Q: The target is a cyclase from Nocardia: MTTIVHIDDTVRDYDTWKPAFDGLEQYFAEAGARNCRVARFTHNPNRVLVELDFGTVAEAEAFRDGLRKLIDLPATQILLVSHEVSILELVDDRRLTVRASS

The starting binder is a nanobody, numbered sequentially along its chain: EVQLVESGGGVVQPGGSLRLSCAASGFTIRLLYLYWYRQAAGIERELIASITSNGSRIYVDSVKGRFTISRDNSENTMYLQMNSLRAEDTGLYYCTAEDVDLSDTDPSPRRYWGQGTLVTVSS

Here is the predicted structure of the unmutated complex.
């Protein structure tokens, strides 16, 4: 089972936010995150989506609670305009390919 | 016990430069946020710069391009290089540290303050 922590943030400046975010990688891994995906809106480059995969709901919930501490830090508040977190269950993850005909 | 000691304050003319130091001891460096705050007379302390353990640097707009925060983990020391100083930069400069442990059940990070070092910008 994969539980996803889904983070929807608007940041003040992506080029300042991304290096600071990247510095948290080892922390996320130590908290139990097994994968991290980062995407940004193509026509709103300061709105980012982050998804972190966990093995259990309990791990994901503990991470969400710890993330709240991080969000409340003055350094993080300088970087963010808004922050929303959701916990999701991954129900399907398939690689799609185009079948060659001949 | 966590201790922070600032140094390097002094009197400087407008347009001048100063380098502040913050020597830190007594904490575990995992996810440690270090900050510089300043306080002018009659005003609340204001955050001016931050540096994370991985060296990411964050500034408020009023000091961008003039101030540079840095850290030397081998000496457990943080620095603030202040260039193009202005009269409005006059004040007490404090370093702070926040030690974030994401596994701790306490909901608040632990925050530590230095004693402050005075910067006076006058002719």
């Amino acid at each position: 089972m994969t539980t996803i922590v889904h983070i929807d943030d608007t940041v003040r400046d992506y080029d300042t936010w991304k290096p600071a975010f990247d510095g948290l990688e080892q922390y996320f891994a130590e908290a139990g995150a097994r994968n991290c995906r980062v995407a940004r809106f193509t026509h709103n480059p300061n709105r980012v989506l982050v998804e972190l995969d966990f093995g259990t709901v309990a791990e994901a919930e503990a991470f969400r609670d710890g993330l709240r501490k991080l969000i409340d830090l003055p350094a993080t508040q300088i970087l963010l305009v808004s922050h929303e977190v959701s916990i999701l269950e991954l129900v399907d993850d398939r690689r799609l390919t185009v079948r060659a005909s001949s | 016990e966590v201790q922070l000691v600032e140094s390097g304050g002094g009197v400087v003319q407008p347009g001048g430069s100063l380098r502040l130091s913050c020597a830190a001891s007594g904490f575990t460096i995992r996810l440690l946020y270090l900050y510089w705050y300043r306080q002018a007379a009659g005003i609340e302390r204001e955050l001016i710069a931050s540096i994370t353990s991985n060296g990411s640097r964050i500034y408020v707009d009023s000091v961008k391009g003039r101030f540079t925060i840095s850290r030397d983990n081998s000496e457990n020391t943080m620095y603030l290089q202040m260039n193009s100083l202005r009269a409005e930069d006059t004040g007490l400069y404090y370093c702070t540290a926040e030690d974030v442990d994401l596994s701790d059940t306490d909901p608040s990070p632990r925050r530590y303050w230095g004693q402050g070092t005075l910067v006076t910008v006058s002719s």

A: All structures and changes in binding described here are predicted, not measured.

Q: If Y35F and L102V go into the binder in the first round, is the complex more or less stable?

A: Far less stable, by prediction. The binder's Y35 rests on the target's P74 and A75, and its L102 on the target's Y27. The swaps remove a hydroxyl and shorten a side chain, but the variant has no reliable pose to show which matters.

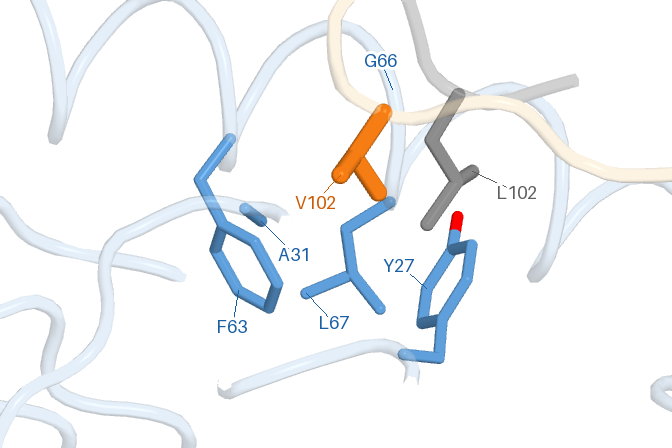
L102V is shown near target Y27, F63 and L67, with the old side chain gray, the new one orange and target residues blue. Only one of the repeated predictions is pictured each time, with dashes for its possible hydrogen bonds; the text counts only contacts that most of the models share.

Q: Is binding gained or reduced with R30F and E98L?

A: Predicted binding is greatly reduced. The binder's R30 forms a salt bridge with the target's E30, which phenylalanine cannot do, while its E98 only grazes the target's L73 and P74. The missing bridge is a plausible cost, though the variant cannot be placed with confidence.

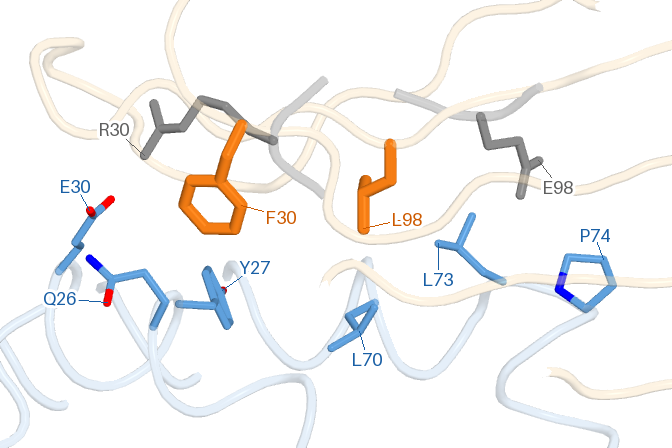
R30F and E98L are shown with target Y27, E30, L73 and P74.

Q: Are Y33M and D104E a favourable change for binding?

A: They are predicted to be neutral, so the start remains the running best. The binder's Y33 lies against target L70, L73 and A75, whereas methionine keeps only L73. D104E gives up a backbone hydrogen bond to target K69. A new contact between binder V60 and target I78 may offset these losses.

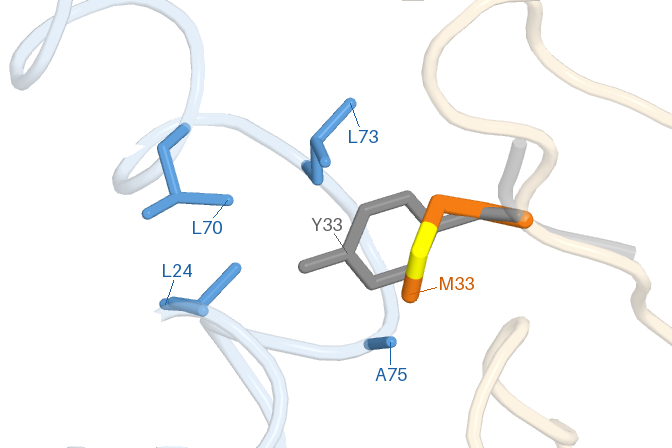
Y33M is shown with target L70, L73 and A75.

Q: Consider E98L with V100L. Does the pair raise, lower or preserve binding?

A: It sharply lowers predicted binding. The binder's V100 sits against target L73, which its E98 also brushes. No dependable pose emerges for the variant. Both rounds containing E98L fare badly, which casts suspicion on that swap without isolating it.

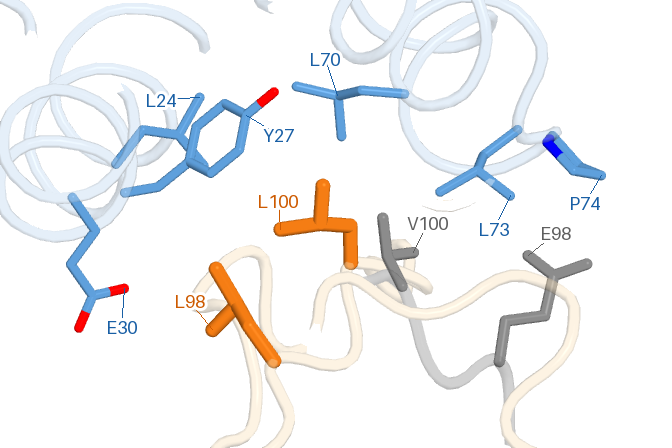
V100L and E98L are shown with target L70, L73 and P74.

Q: Do Y33M and I58W impair binding?

A: Yes, modelled binding is severely impaired, and the pose becomes uncertain. The binder's I58 nestles among target A75, I78 and L79. Since Y33M is tolerated alongside D104E, the likelier culprit is tryptophan, which may be too bulky for that patch.

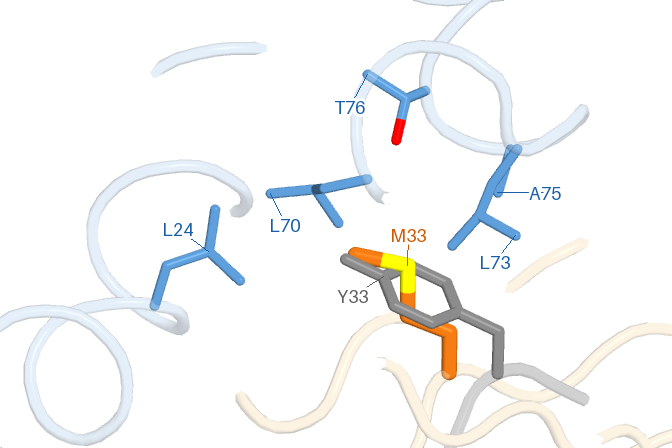
Y33M is shown with target L70, L73, A75 and T76.

Q: With S56D and D101E, is the complex more or less stable?

A: It is predicted to be much less stable. The binder's S56 hydrogen-bonds to the backbone of target P19 and touches A20 beside it, while binder D101 has no lasting contact. A charged aspartate may suit that nonpolar spot poorly, but there is no trustworthy pose to confirm it.

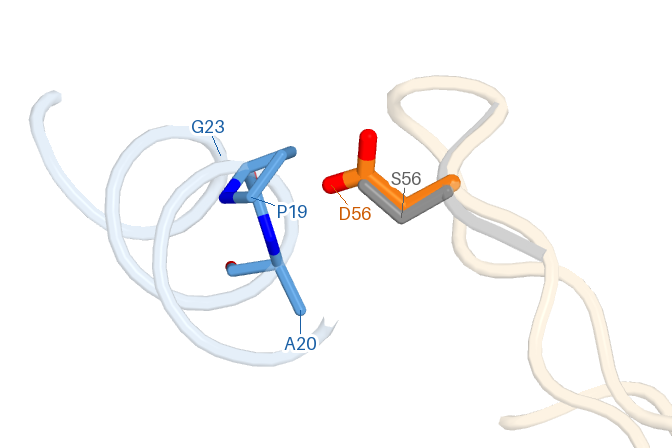
S56D is shown near target P19, A20 and G23, with the variant laid onto the earlier design's pose.

Q: Is binding gained or reduced with S56V and R57G?

A: Gained, by a large predicted margin, and this becomes the running best. Valine trades serine's hydrogen bond for packing against target P19 and A20, suggesting that this stretch of helix prefers a small hydrophobic partner. Binder position 57 only skims target T16 before and after, while binder S50 gains contact with target A75. Glycine might let the loop settle, so neither swap gets sole credit.

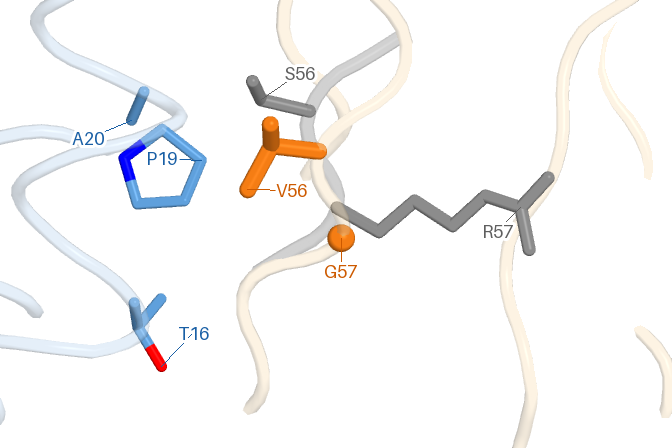
S56V and R57G are shown with target T16, P19 and A20.

Q: Is adding G57I and I58L favourable?

A: No, it is predicted to be unfavourable. In the running best, binder I58 meets target I78 and L79, whereas leucine meets A75 and L79. The new isoleucine at 57 finds no steady partner. Binder L47 loses target I78 and binder S50 loses target A75, which seems to outweigh binder L102 reaching target F63.

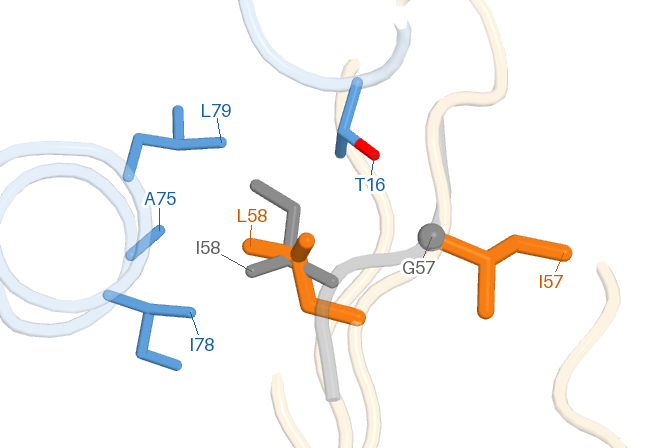
I58L and G57I are shown with target T16, A75, I78 and L79.

Q: Consider L102W and P107Y. Do they raise, lower or preserve binding?

A: They preserve predicted binding, and neither is kept. Tryptophan retains leucine's contacts with target Y27 and F28 and adds F63, G66, L67 and L70. Binder position 107 still only brushes target K69. Binder L32 replaces L31 against target Y27, and binder D106 loses its backbone hydrogen bond to K69. The wider contact brings no net benefit in this pair.

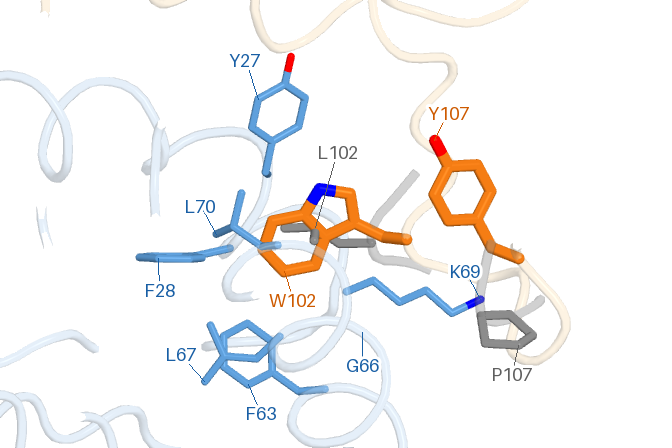
L102W and P107Y are shown with target Y27, F28, F63, K69 and L70.

Q: Do Y59P and R111L impair binding?

A: Yes, computed binding is impaired. The binder's Y59 and R111 lose their faint contacts with target I78 and P74 respectively, and binder L47 comes away from P74. Proline may distort the strand next to binder I58, though the contacts do not establish that.

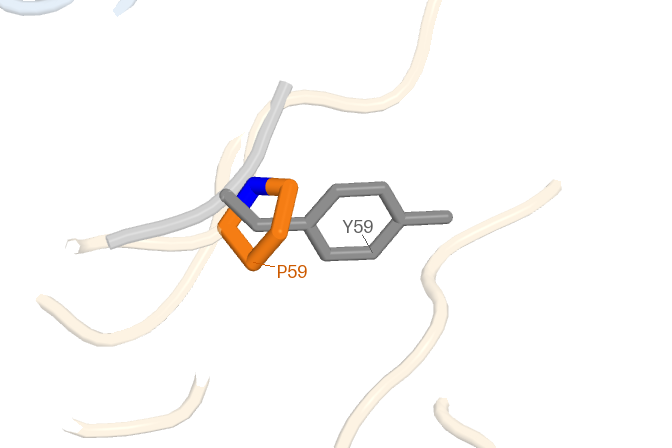
Y59P is shown with no target residue close enough to be drawn.

Q: If S103L and P107A go in, is the complex more or less stable?

A: More stable in the prediction, and both join the running best. The binder's S103 has no steady partner, but leucine lies against target Y27, E30 and A31, plausibly burying more of that helix face. Alanine, which unlike proline has a backbone NH, makes a backbone hydrogen bond to target K69 as binder D106 loses its own. Binder L102 also picks up target K69 and L70. Either swap could be contributing.

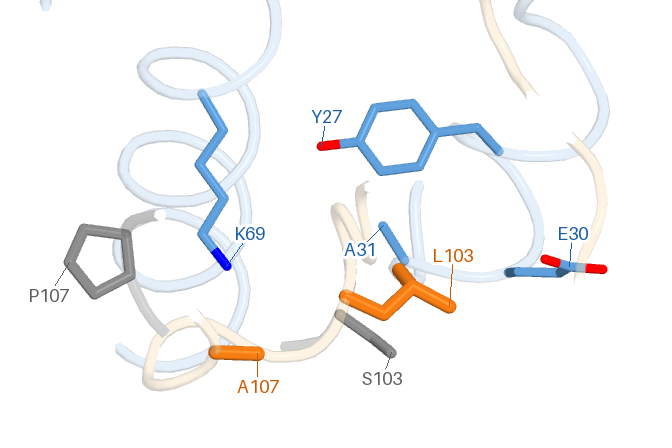
S103L and P107A are shown with target Y27, E30, A31 and K69.

Q: Is binding gained or reduced with S50W and L103F?

A: Predicted binding is reduced. Phenylalanine touches the same target residues as leucine. Tryptophan extends from target A75 to I78 and L79, but binder L47, V56 and I58 lose their contacts with target P74, A20 and I78 respectively. The large ring may be displacing its neighbours.

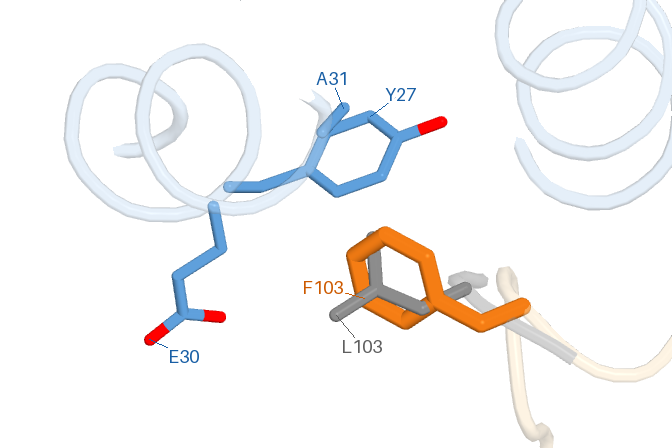
L103F is shown with target Y27, E30 and A31.

Q: Would Y59N with A107D be a favourable change?

A: No, the prediction is unfavourable. Aspartate keeps the backbone hydrogen bond to target K69, and asparagine grazes target I78 as tyrosine does. Binder V60 slips off I78, but otherwise the contacts explain little. Placing an acid near the lysine yields no salt bridge here.

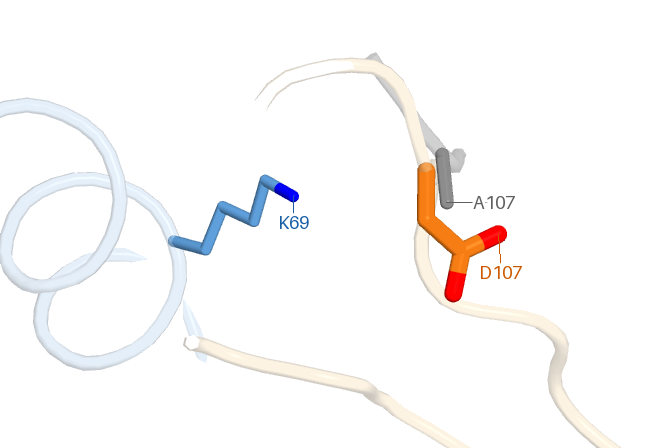
A107D is shown with target K69.

Q: Consider G57H and L103I. Is binding raised, lowered or preserved?

A: Modelled binding is lowered a great deal. Isoleucine keeps target E30 and A31 but misses Y27, perhaps because it branches closer to the backbone. Histidine, like glycine, hardly reaches target T16. Binder L102 exchanges target K69 for G66, binder I58 gains target A75, and binder L31 gains a backbone hydrogen bond to Y27, yet these do not make up the loss. Either swap may be responsible.

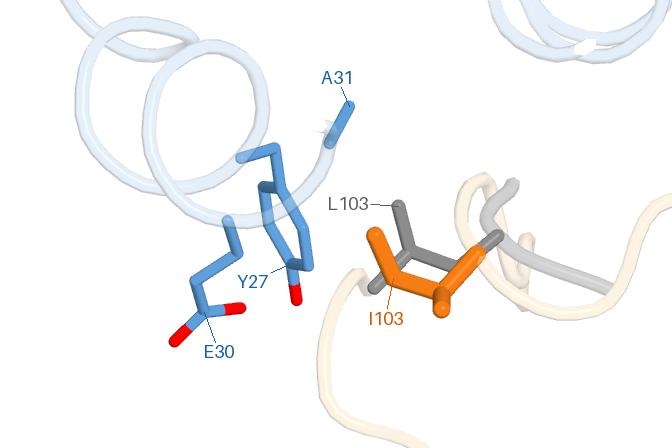
L103I is shown with target Y27, E30 and A31.

Q: Do L31N and S53P impair binding?

A: No, they improve predicted binding and are carried into the running best. Neither binder position has a steady target contact before or after, and binder Y33 even loses target L70, so the contacts do not explain the gain. Proline might stiffen CDR2 in a useful shape, but that is conjecture.

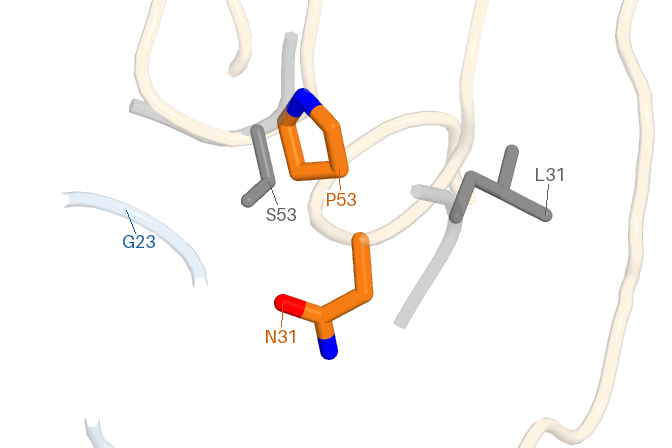
L31N and S53P are shown with target G23.

Q: With Y33N and L103A, is the complex more or less stable?

A: It is expected to be far less stable. The binder's Y33 covers target L73 and A75, whereas asparagine scarcely reaches L73. Alanine gives up leucine's hold on target Y27, E30 and A31. Both swaps strip away hydrophobic packing, which probably accounts for the drop.

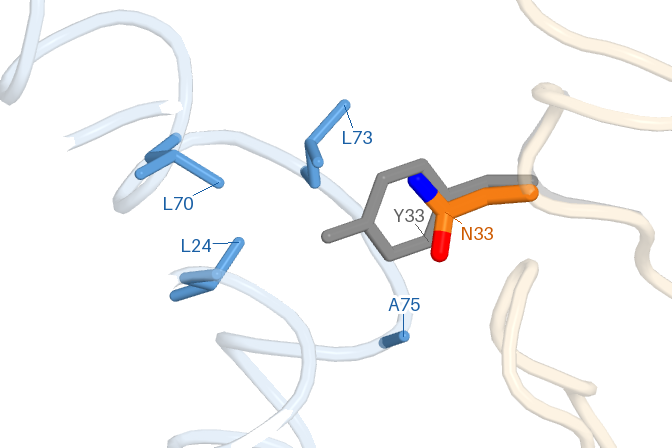
Y33N is shown with target L70, L73 and A75.

Q: Is binding gained or reduced with S50L and I58F?

A: Heavily reduced, by prediction. Leucine adds target I78 to serine's contact with A75, while phenylalanine leaves I78 for target T16 and A20, keeping L79. Binder L47 loses target P74 and I78, and binder V60 loses I78 too. As with S50W, extra bulk seems to disturb the surrounding packing.

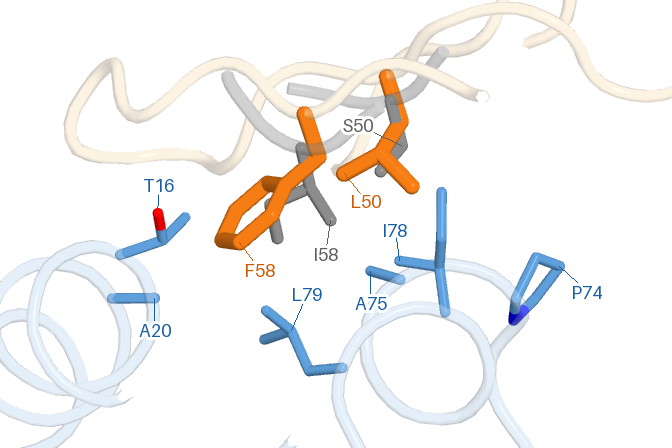
I58F and S50L are shown with target T16, A20, A75, I78 and L79.

Q: Which design is best overall?

A: The one carrying L31N, S53P, S56V, R57G, S103L and P107A, which is predicted to bind far better than the start and has a confidently modelled interface: EVQLVESGGGVVQPGGSLRLSCAASGFTIRNLYLYWYRQAAGIERELIASITPNGVGIYVDSVKGRFTISRDNSENTMYLQMNSLRAEDTGLYYCTAEDVDLLDTDASPRRYWGQGTLVTVSS

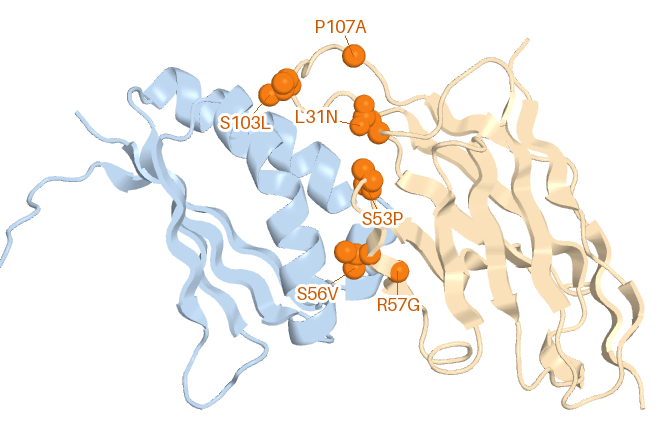
The whole final complex is shown with the target pale blue, the binder pale orange and side chains that differ from the start as orange spheres.

Q: What does this target want from a binder?

A: The predictions favour closely fitted hydrophobic side chains along its helices. The target's L73, P74, A75, I78 and L79 are covered by the binder's aromatic Y33 and Y35, small S50, and aliphatic L47, I58, V60 and V100. Target P19 and A20 appear to suit a compact nonpolar residue such as binder V56, with glycine beside it at 57. Binder leucines at 102 and 103 share target Y27, the first also reaching K69 and L70, the second E30 and A31.

Polar contacts complete the modelled interface. Binder D101, D104 and A107 make backbone hydrogen bonds to target K69, binder N54 bonds to the backbone of target P19, and binder K64 forms a salt bridge with target D13.

Because the swaps come in pairs, advice on any single position is an inference. On the binder, the predictions favour keeping R30, Y35, Y59 and E98, and isoleucine at 58. They argue against bulk at 50, aspartate at 56 or 107, a short polar residue at 33, and shrinking or reshaping the leucine at 103. Overall, they favour side chains that add packing while leaving their neighbours' contacts in place.